The binder covers a largely nonpolar helical face of the target, edged with charged residues and adjoining strands and loops. The target is a polymerase nucleotidyl transferase domain-containing protein from Thermus, and the binder is a 63-residue helical miniprotein. Nothing here has been tested at the bench: all structures and effects on binding are computed.

Target sequence: MTREEALAKLTSPEVRSLMERHQVRRLHLVGSHARGEAGEGSDLDLLVEFFPMSPEQHAAAYLGLLLDLEAILGCPVDLLEAGAVVNPFLQESLLRDRQEVYAA

Starting binder: QSFEEMIRAWLKRGGPPDFQAIIFLEIILFFEKEGHDVTELRSLLKNKRYDELIDKMMEVLDQ

A model of the two together, with the target as the first chain:
Amino acid sequence: MTREEALAKLTSPEVRSLMERHQVRRLHLVGSHARGEAGEGSDLDLLVEFFPMSPEQHAAAYLGLLLDLEAILGCPVDLLEAGAVVNPFLQESLLRDRQEVYAA
Amino acid sequence: QSFEEMIRAWLKRGGPPDFQAIIFLEIILFFEKEGHDVTELRSLLKNKRYDELIDKMMEVLDQ
Repeated sequence: MTREEALAKLTSPEVRSLMERHQVRRLHLVGSHARGEAGEGSDLDLLVEFFPMSPEQHAAAYLGLLLDLEAILGCPVDLLEAGAVVNPFLQESLLRDRQEVYAA
Repeated sequence: QSFEEMIRAWLKRGGPPDFQAIIFLEIILFFEKEGHDVTELRSLLKNKRYDELIDKMMEVLDQ
């Protein structure tokens, strides 16, 4: 899937409904798709920020969003949160390459 | 789809465990709230023994 195809799918009404359902504040495309360098079979890398929620709500939102995105997109998704990325060079790369696809 | 069904589906697919440590902990907290003994699960998470943790979580879901 190309960068342009990924952006088109991620900005669709179906994905927008998922963002609202799972209390997503922001979603960015990151990684090789964001750089236009994705090969065949590359996972789709997404950086998500949720609105504040309880631990159980957060797990449900994360798992539900991941499963729903893979079902709609038909490809594996790697769903990341900035607070879980502890490698500073990886974090810098994600922030540099990110392309916003949703903001509440 | 129930939270337990989502947990089962996620455990079966696998994923990058280090980025998911908080999700594993949140599932453990859910199991503890439901009355399960989570001592072994907490130890496996702390020691990053993710394959064993997944197996044990599946056992809890099957109870």

At the start, the binder's first helix lays F3, M6, A9 and W10 along a target stretch that includes A60, L63 and L67, while its R13 reaches target E70. The second helix meets the target through F19, Q20, I23, E26 and K33. Each mutant is built on and compared with the current lead, initially this starting design. Edits always refer to binder residues.

The first mutant is E26R. Binder E26 rests against target P55, H58 and A59, hydrogen bonding to H58 and to the backbone of A59. Predicted binding is essentially unchanged, and the edit is not kept. The binder docks differently, however, with R26 hydrogen bonding to the backbone of target G83. The tie therefore compares different arrangements and does not show that arginine fits the glutamate's site.

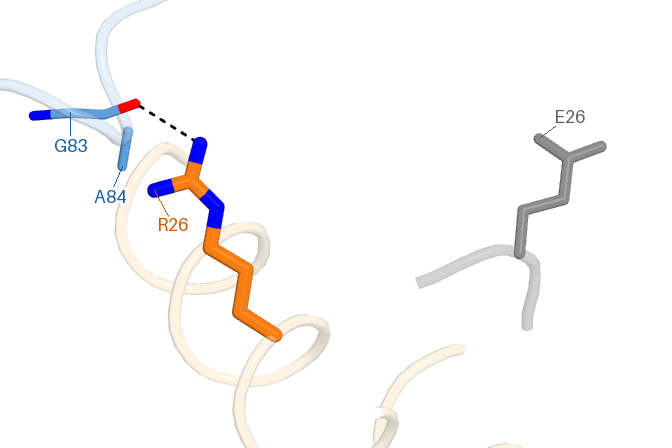
E26R near target G83 and A84, with the earlier binder overlaid on the new pose; the old side chain is gray, the new one orange and target residues blue. Dashes in these pictures mark polar contacts in a single prediction; the description keeps to bonds found in a majority of the models.

F19N replaces a second-helix phenylalanine that lies against target L80, A84 and L90. Predicted affinity rises, and this mutant becomes the current lead. N19 retains only the contact with L80. The loss of packing does not explain a gain, though a small polar residue may sit more easily than a bulky ring at this edge of the site.

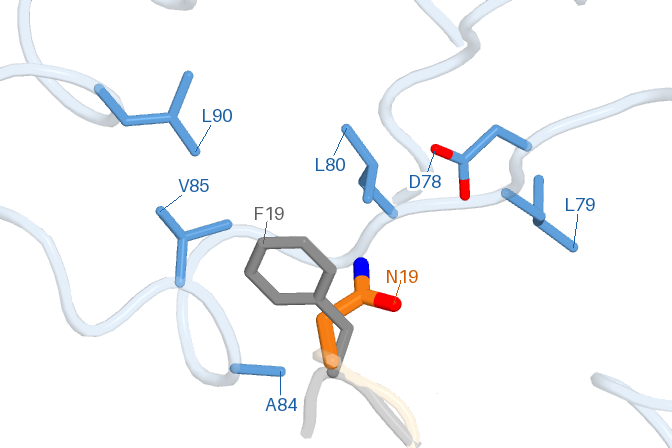
F19N with target D78, L79, L80, A84, V85 and L90.

Farther along that helix, K33L changes the lysine that forms a salt bridge with target E56. The mutant is predicted to bind much worse and is dropped. L33 makes no lasting contact with the target. Leucine has no charge to offer the carboxylate, so the lost ion pair is the likely cause.

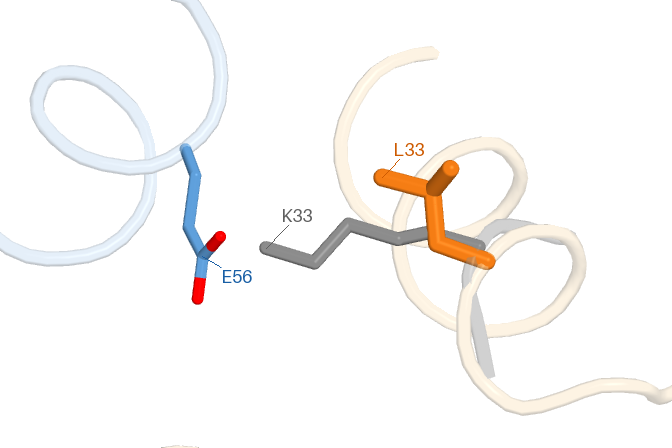
K33L beside target E56.

F30N alters a residue that only grazes target E56. It underperforms the current lead in silico. The asparagine is just as marginal a contact, but binder F3 no longer packs against E56. The effect may be indirect, with the F30 ring supporting nearby binder side chains.

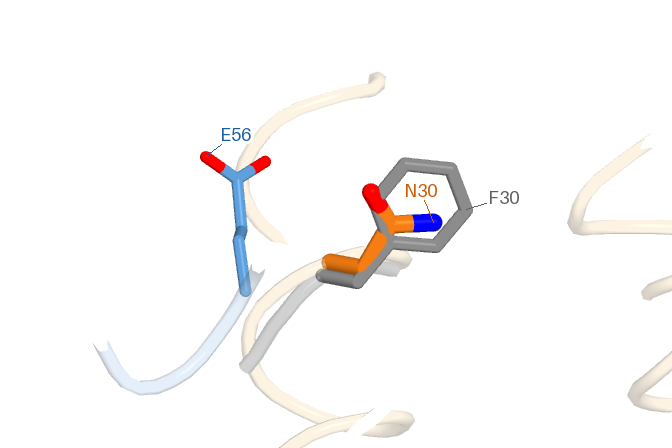
F30N beside target E56.

The next mutant is A9E+W10F+Q20E. In the current lead, A9 touches target L67, W10 touches L63, and Q20 both leans on Y62 and hydrogen bonds to it. Predicted binding is sharply reduced, and the set is discarded. E9 still meets L67, and F10 spreads over Y62, L63 and L66. E20 stays against Y62 but trades that hydrogen bond for one to the backbone of target E81, bringing like charges close together. Elsewhere, binder F3 loses its contact with E56, R13 its bond to the V77 backbone, and I23 its packing on L63. Charge repulsion and an acid placed against a leucine are both plausible costs, but the edits cannot be judged separately.

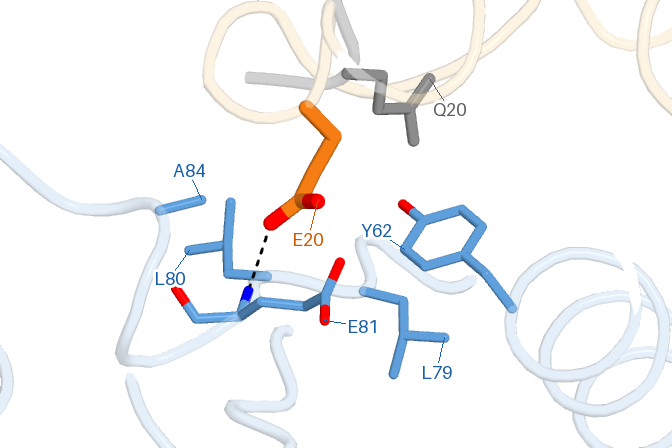
Q20E with target Y62, L79, L80, E81 and A84.

R13H shortens an arginine that lies along target L66 and E70, forms a salt bridge with E70 and donates a hydrogen bond to the V77 backbone. The edit is predicted to be tolerated but brings no gain, so R13 stays. H13 has no stable partner on the target, and the binder adopts another pose. As with E26R, the tie says little about whether the original arrangement can spare these interactions.

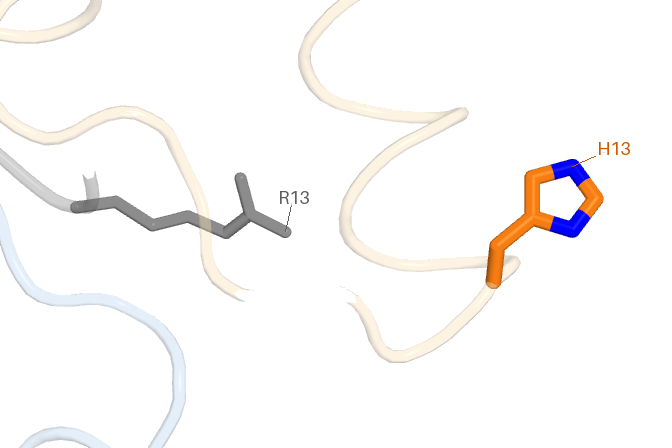
R13H with the earlier binder overlaid on the new pose and no target residue near enough to show.

L25E puts an acid at a second-helix position that makes no sustained contact with the target. The edit is predicted to be advantageous and joins F19N in the current lead. E25 does not engage the target either, so contacts offer no explanation. One possibility is that glutamate suits a solvent-facing spot on the helix better than leucine does.

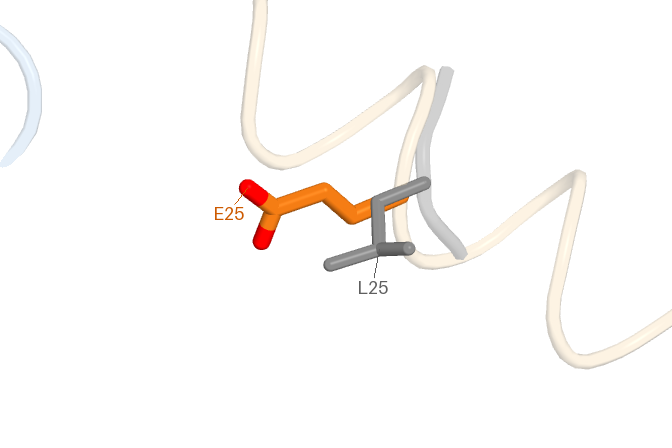
L25E, with no target residue within drawing range.

In the loop between the first two helices, P16K replaces a proline that has no regular target partner. Predicted affinity stays about level, and the current lead is retained. K16 does reach target D78, packing against it and forming a salt bridge. An exposed ion pair may earn little against competition from water, and removing proline may also loosen the loop.

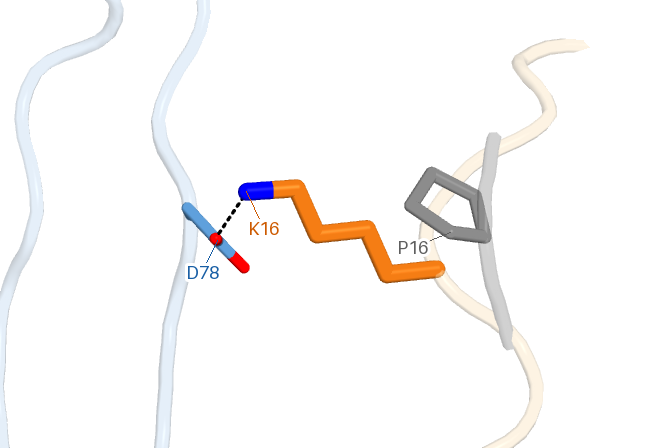
P16K beside target D78.

F30L returns to the phenylalanine that brushes target E56. This edit is predicted to be severely damaging and is rejected. L30 still hardly reaches E56, while binder F3 loses its packing on E56 and M6 its packing on A60. Since both a polar and an aliphatic replacement fare poorly, the size and shape of the ring may matter for positioning the first helix.

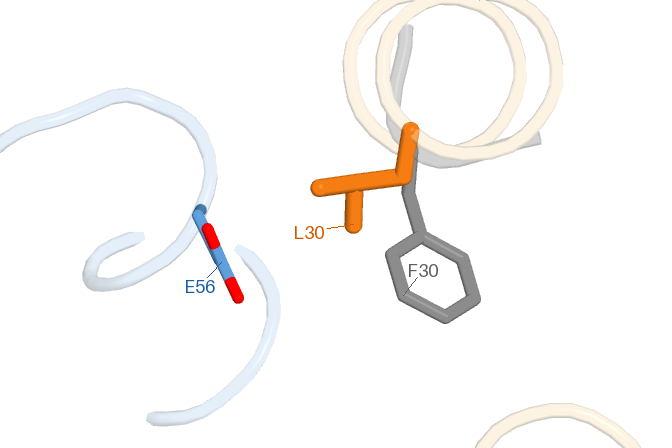
F30L beside target E56.

A21R lengthens a second-helix residue with no consistent target contact. Predicted binding hardly moves, and the edit is left out. R21 finds no partner on the target, which fits a position pointing away from the interface.

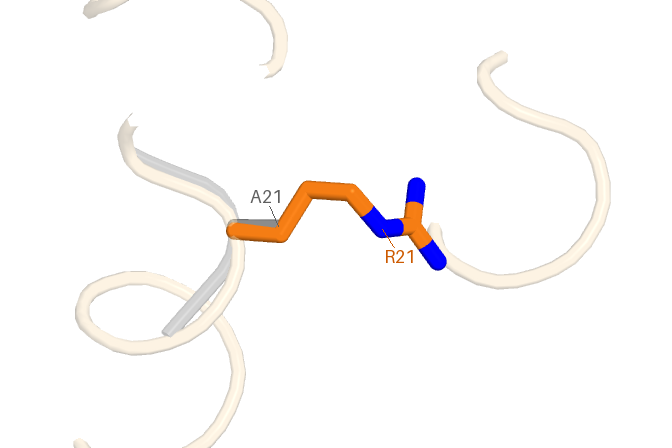
A21R, with no target residue close enough to appear.

F3Q changes the first-helix ring that, in the current lead, covers target E56, A59, A60 and L63. Predicted affinity falls, so F3 remains. Q3 touches only A60. Alanines leave a shallow nonpolar patch on the target helix, and a broad ring probably covers it better than a flexible amide can.

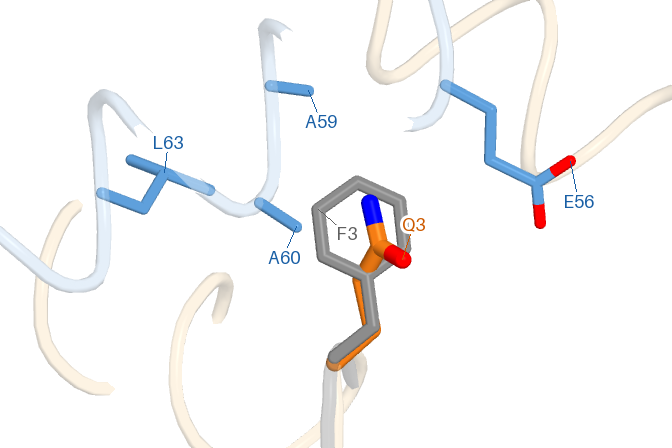
F3Q with target E56, A59, A60 and L63.

I22V+E26V+F30Y changes three second-helix residues together. I22 skims target H58, E26 packs and hydrogen bonds in the P55, H58 and A59 site, and F30 grazes E56. The mutant underperforms by a wide margin in silico and is set aside. No reliable pose emerges, so new contacts cannot be assigned. Valine cannot make the side-chain hydrogen bonds of E26, but the other edits may contribute too.

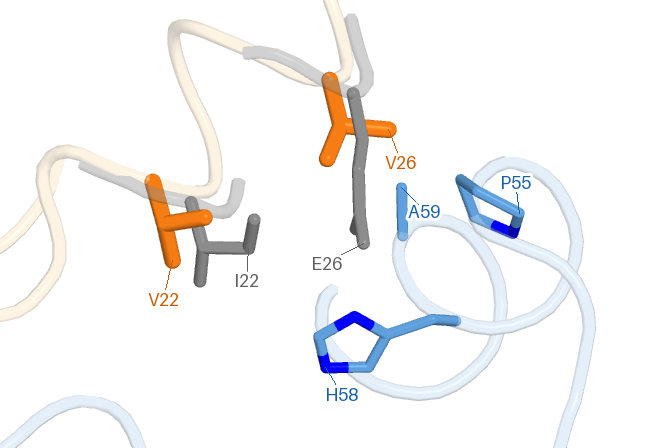
E26V and I22V with target P55, H58 and A59.

R13K+I22V+E26D makes conservative swaps at the arginine that holds target E70 and V77, the isoleucine beside H58, and the glutamate bonded to H58 and A59. It is predicted to bind far worse, and the current lead stands. K13 keeps the E70 salt bridge but not the V77 bond or the L66 packing. V22 settles against H58, and D26 still bonds to H58 but misses the A59 backbone. Binder F3 also loses E56, M6 loses A60, and Q20 loses its hydrogen bond to Y62. Preserving charge seems insufficient when reach and geometry change, although no single edit can be blamed.

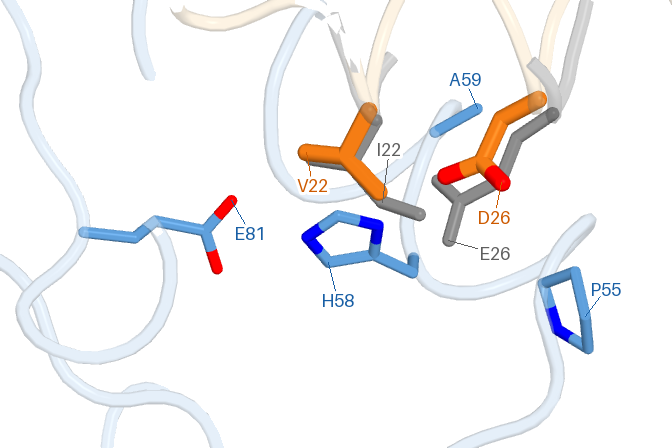
E26D and I22V with target P55, H58, A59 and E81.

R13Y puts an aromatic residue in place of the arginine that spans target L66, E70 and V77. Predicted affinity drops steeply, and the edit is not adopted. The modelled pose is too uncertain to read contacts from. Neither tyrosine nor histidine gives a dependable version of the original arrangement, which suggests that a long cation helps set it, even though the histidine mutant ties in another pose.

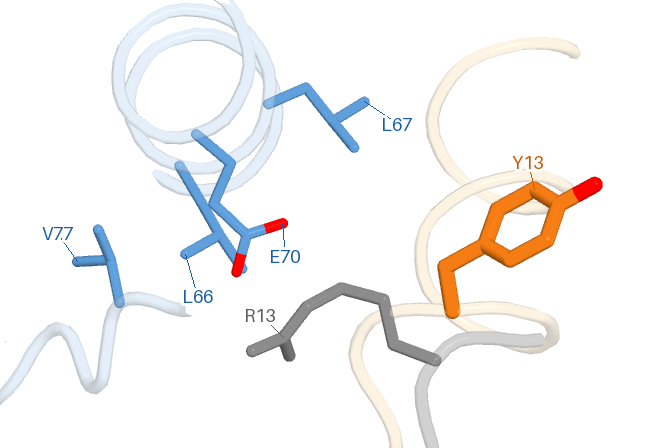
R13Y with target L66, L67, E70 and V77.

In W10F+P16K+D51E, the tryptophan being replaced touches target L63, while P16 and the fourth-helix D51 have no persistent target contacts. Predicted binding is improved, and all three edits enter the current lead. F10 packs on both L63 and L66, K16 pairs with D78, and E51 stays off the interface. Binder F3 gives up its E56 contact, so that contact is evidently dispensable. Because P16K alone was neutral, the fit of F10 against the leucines is an attractive explanation, but D51E or the combination could be responsible.

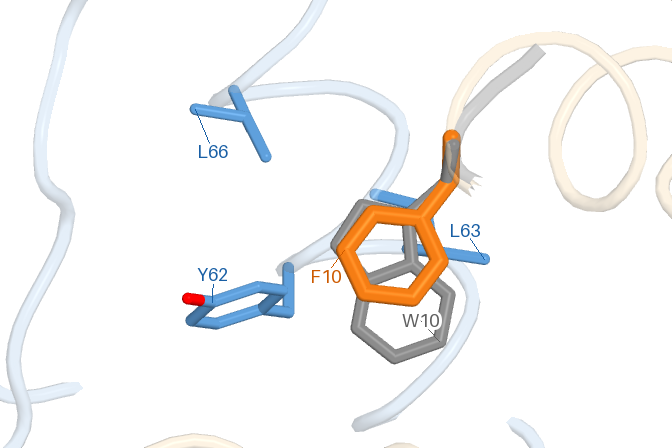
W10F with target Y62, L63 and L66.

E26Y brings a large ring to the position where glutamate hydrogen bonds with target H58 and the A59 backbone. Predicted binding is greatly reduced, and E26 is kept. Y26 bonds to H58 and E81 and packs on H58, A59 and Y62, while binder N19 gains a hydrogen bond to D78. These additions apparently fail to make up for losing the charge, the P55 contact and the A59 backbone bond.

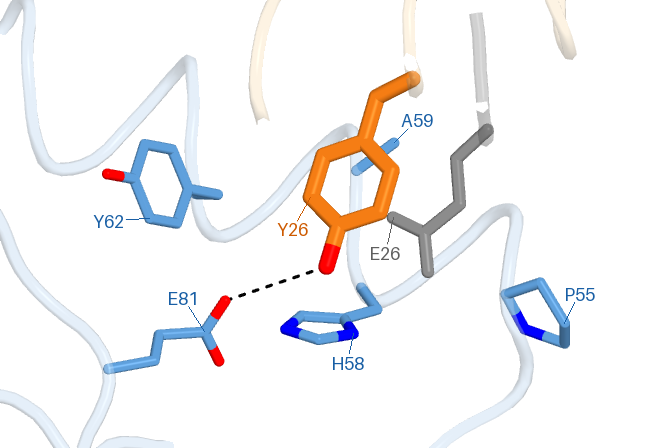
E26Y with target P55, H58, A59, Y62 and E81.

E26Q keeps the length of that same glutamate, the partner of target P55, H58 and A59, but removes its charge. The mutant is predicted to bind much worse and is not taken forward. It yields no trustworthy pose. With shape nearly conserved, the result points to the carboxylate itself, which can accept hydrogen bonds at both oxygens.

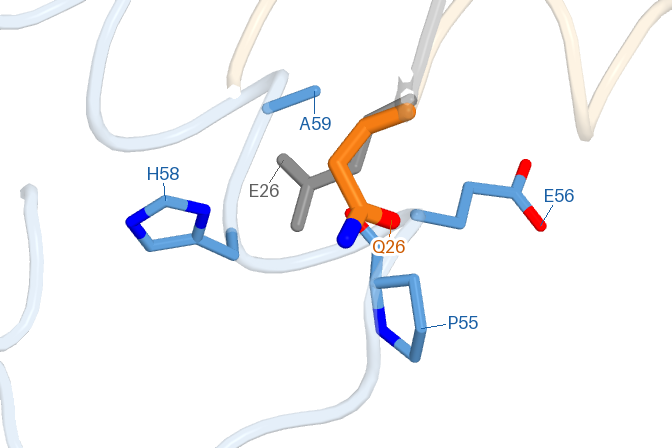
E26Q overlaid on the earlier design's pose, with target P55, E56, H58 and A59.

N19L+I23V+E26D alters the asparagine against target L80, the isoleucine against Y62 and L63, and the glutamate bonded to H58 and A59. The combination is predicted to be highly damaging and is discarded. L19 touches L80 and L90, V23 keeps Y62 and L63, and D26 again holds H58 without bonding to the A59 backbone. Binder K16 gains a salt bridge to target D45 and I22 packs on H58 and G83, but M6 loses A60. The shorter acid is a reasonable suspect, though it is never tested alone.

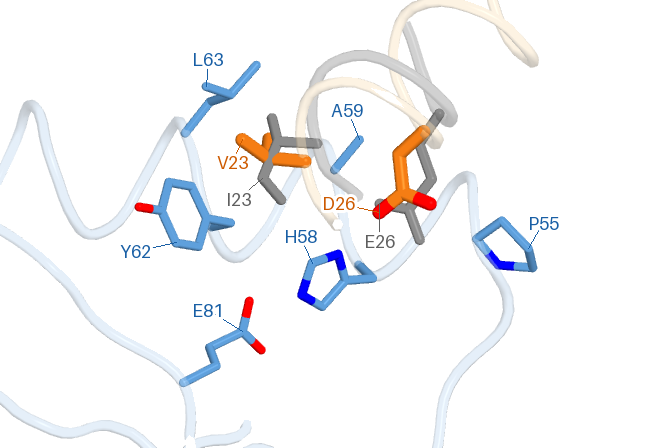
E26D and I23V with target P55, H58, A59, Y62, L63 and E81.

The best design overall carries W10F+P16K+F19N+L25E+D51E. It is predicted to bind far better than the starting design, and its interface is modelled with confidence.

Final binder: QSFEEMIRAFLKRGGKPDNQAIIFEEIILFFEKEGHDVTELRSLLKNKRYEELIDKMMEVLDQ

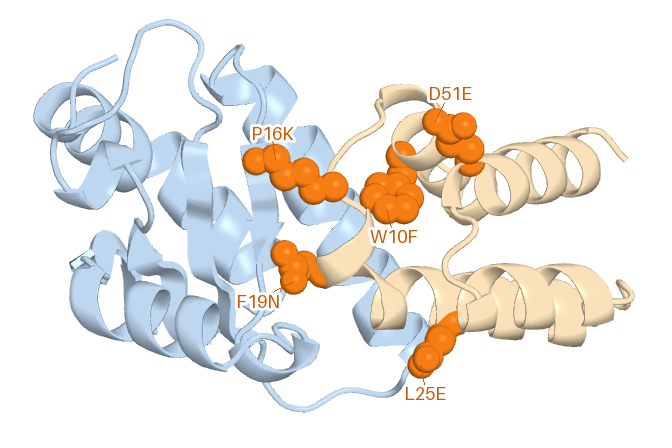
The final complex, with the target pale blue, the binder pale orange and side chains that differ from the start shown as orange spheres.

For this target, the predictions favor nonpolar side chains over A59, A60, L63, L66 and L67, supplied by binder F3, M6, A9, F10 and I23. Around them they favor closely matched polar partners: glutamate at binder position 26 for target H58 and the A59 backbone, lysine at 33 for E56, and arginine at 13 for E70 and the V77 backbone. The best design also keeps Q20 bonded to target Y62 and pairs K16 with D78, though that salt bridge gives no predicted gain alone. Away from the center, asparagine is preferred to phenylalanine at 19 and glutamate to leucine at 25, while F30 is worth keeping despite its slight contact.

The predictions argue against neutralizing E26 or K33, placing tyrosine at 13, or trading the F3 ring for glutamine. On weaker evidence from combined edits, they also disfavor shortening E26 and putting an acid near target E81. Extra contacts alone do not ensure better predicted binding, and a tie reached in another pose does not show that the original interactions can be spared.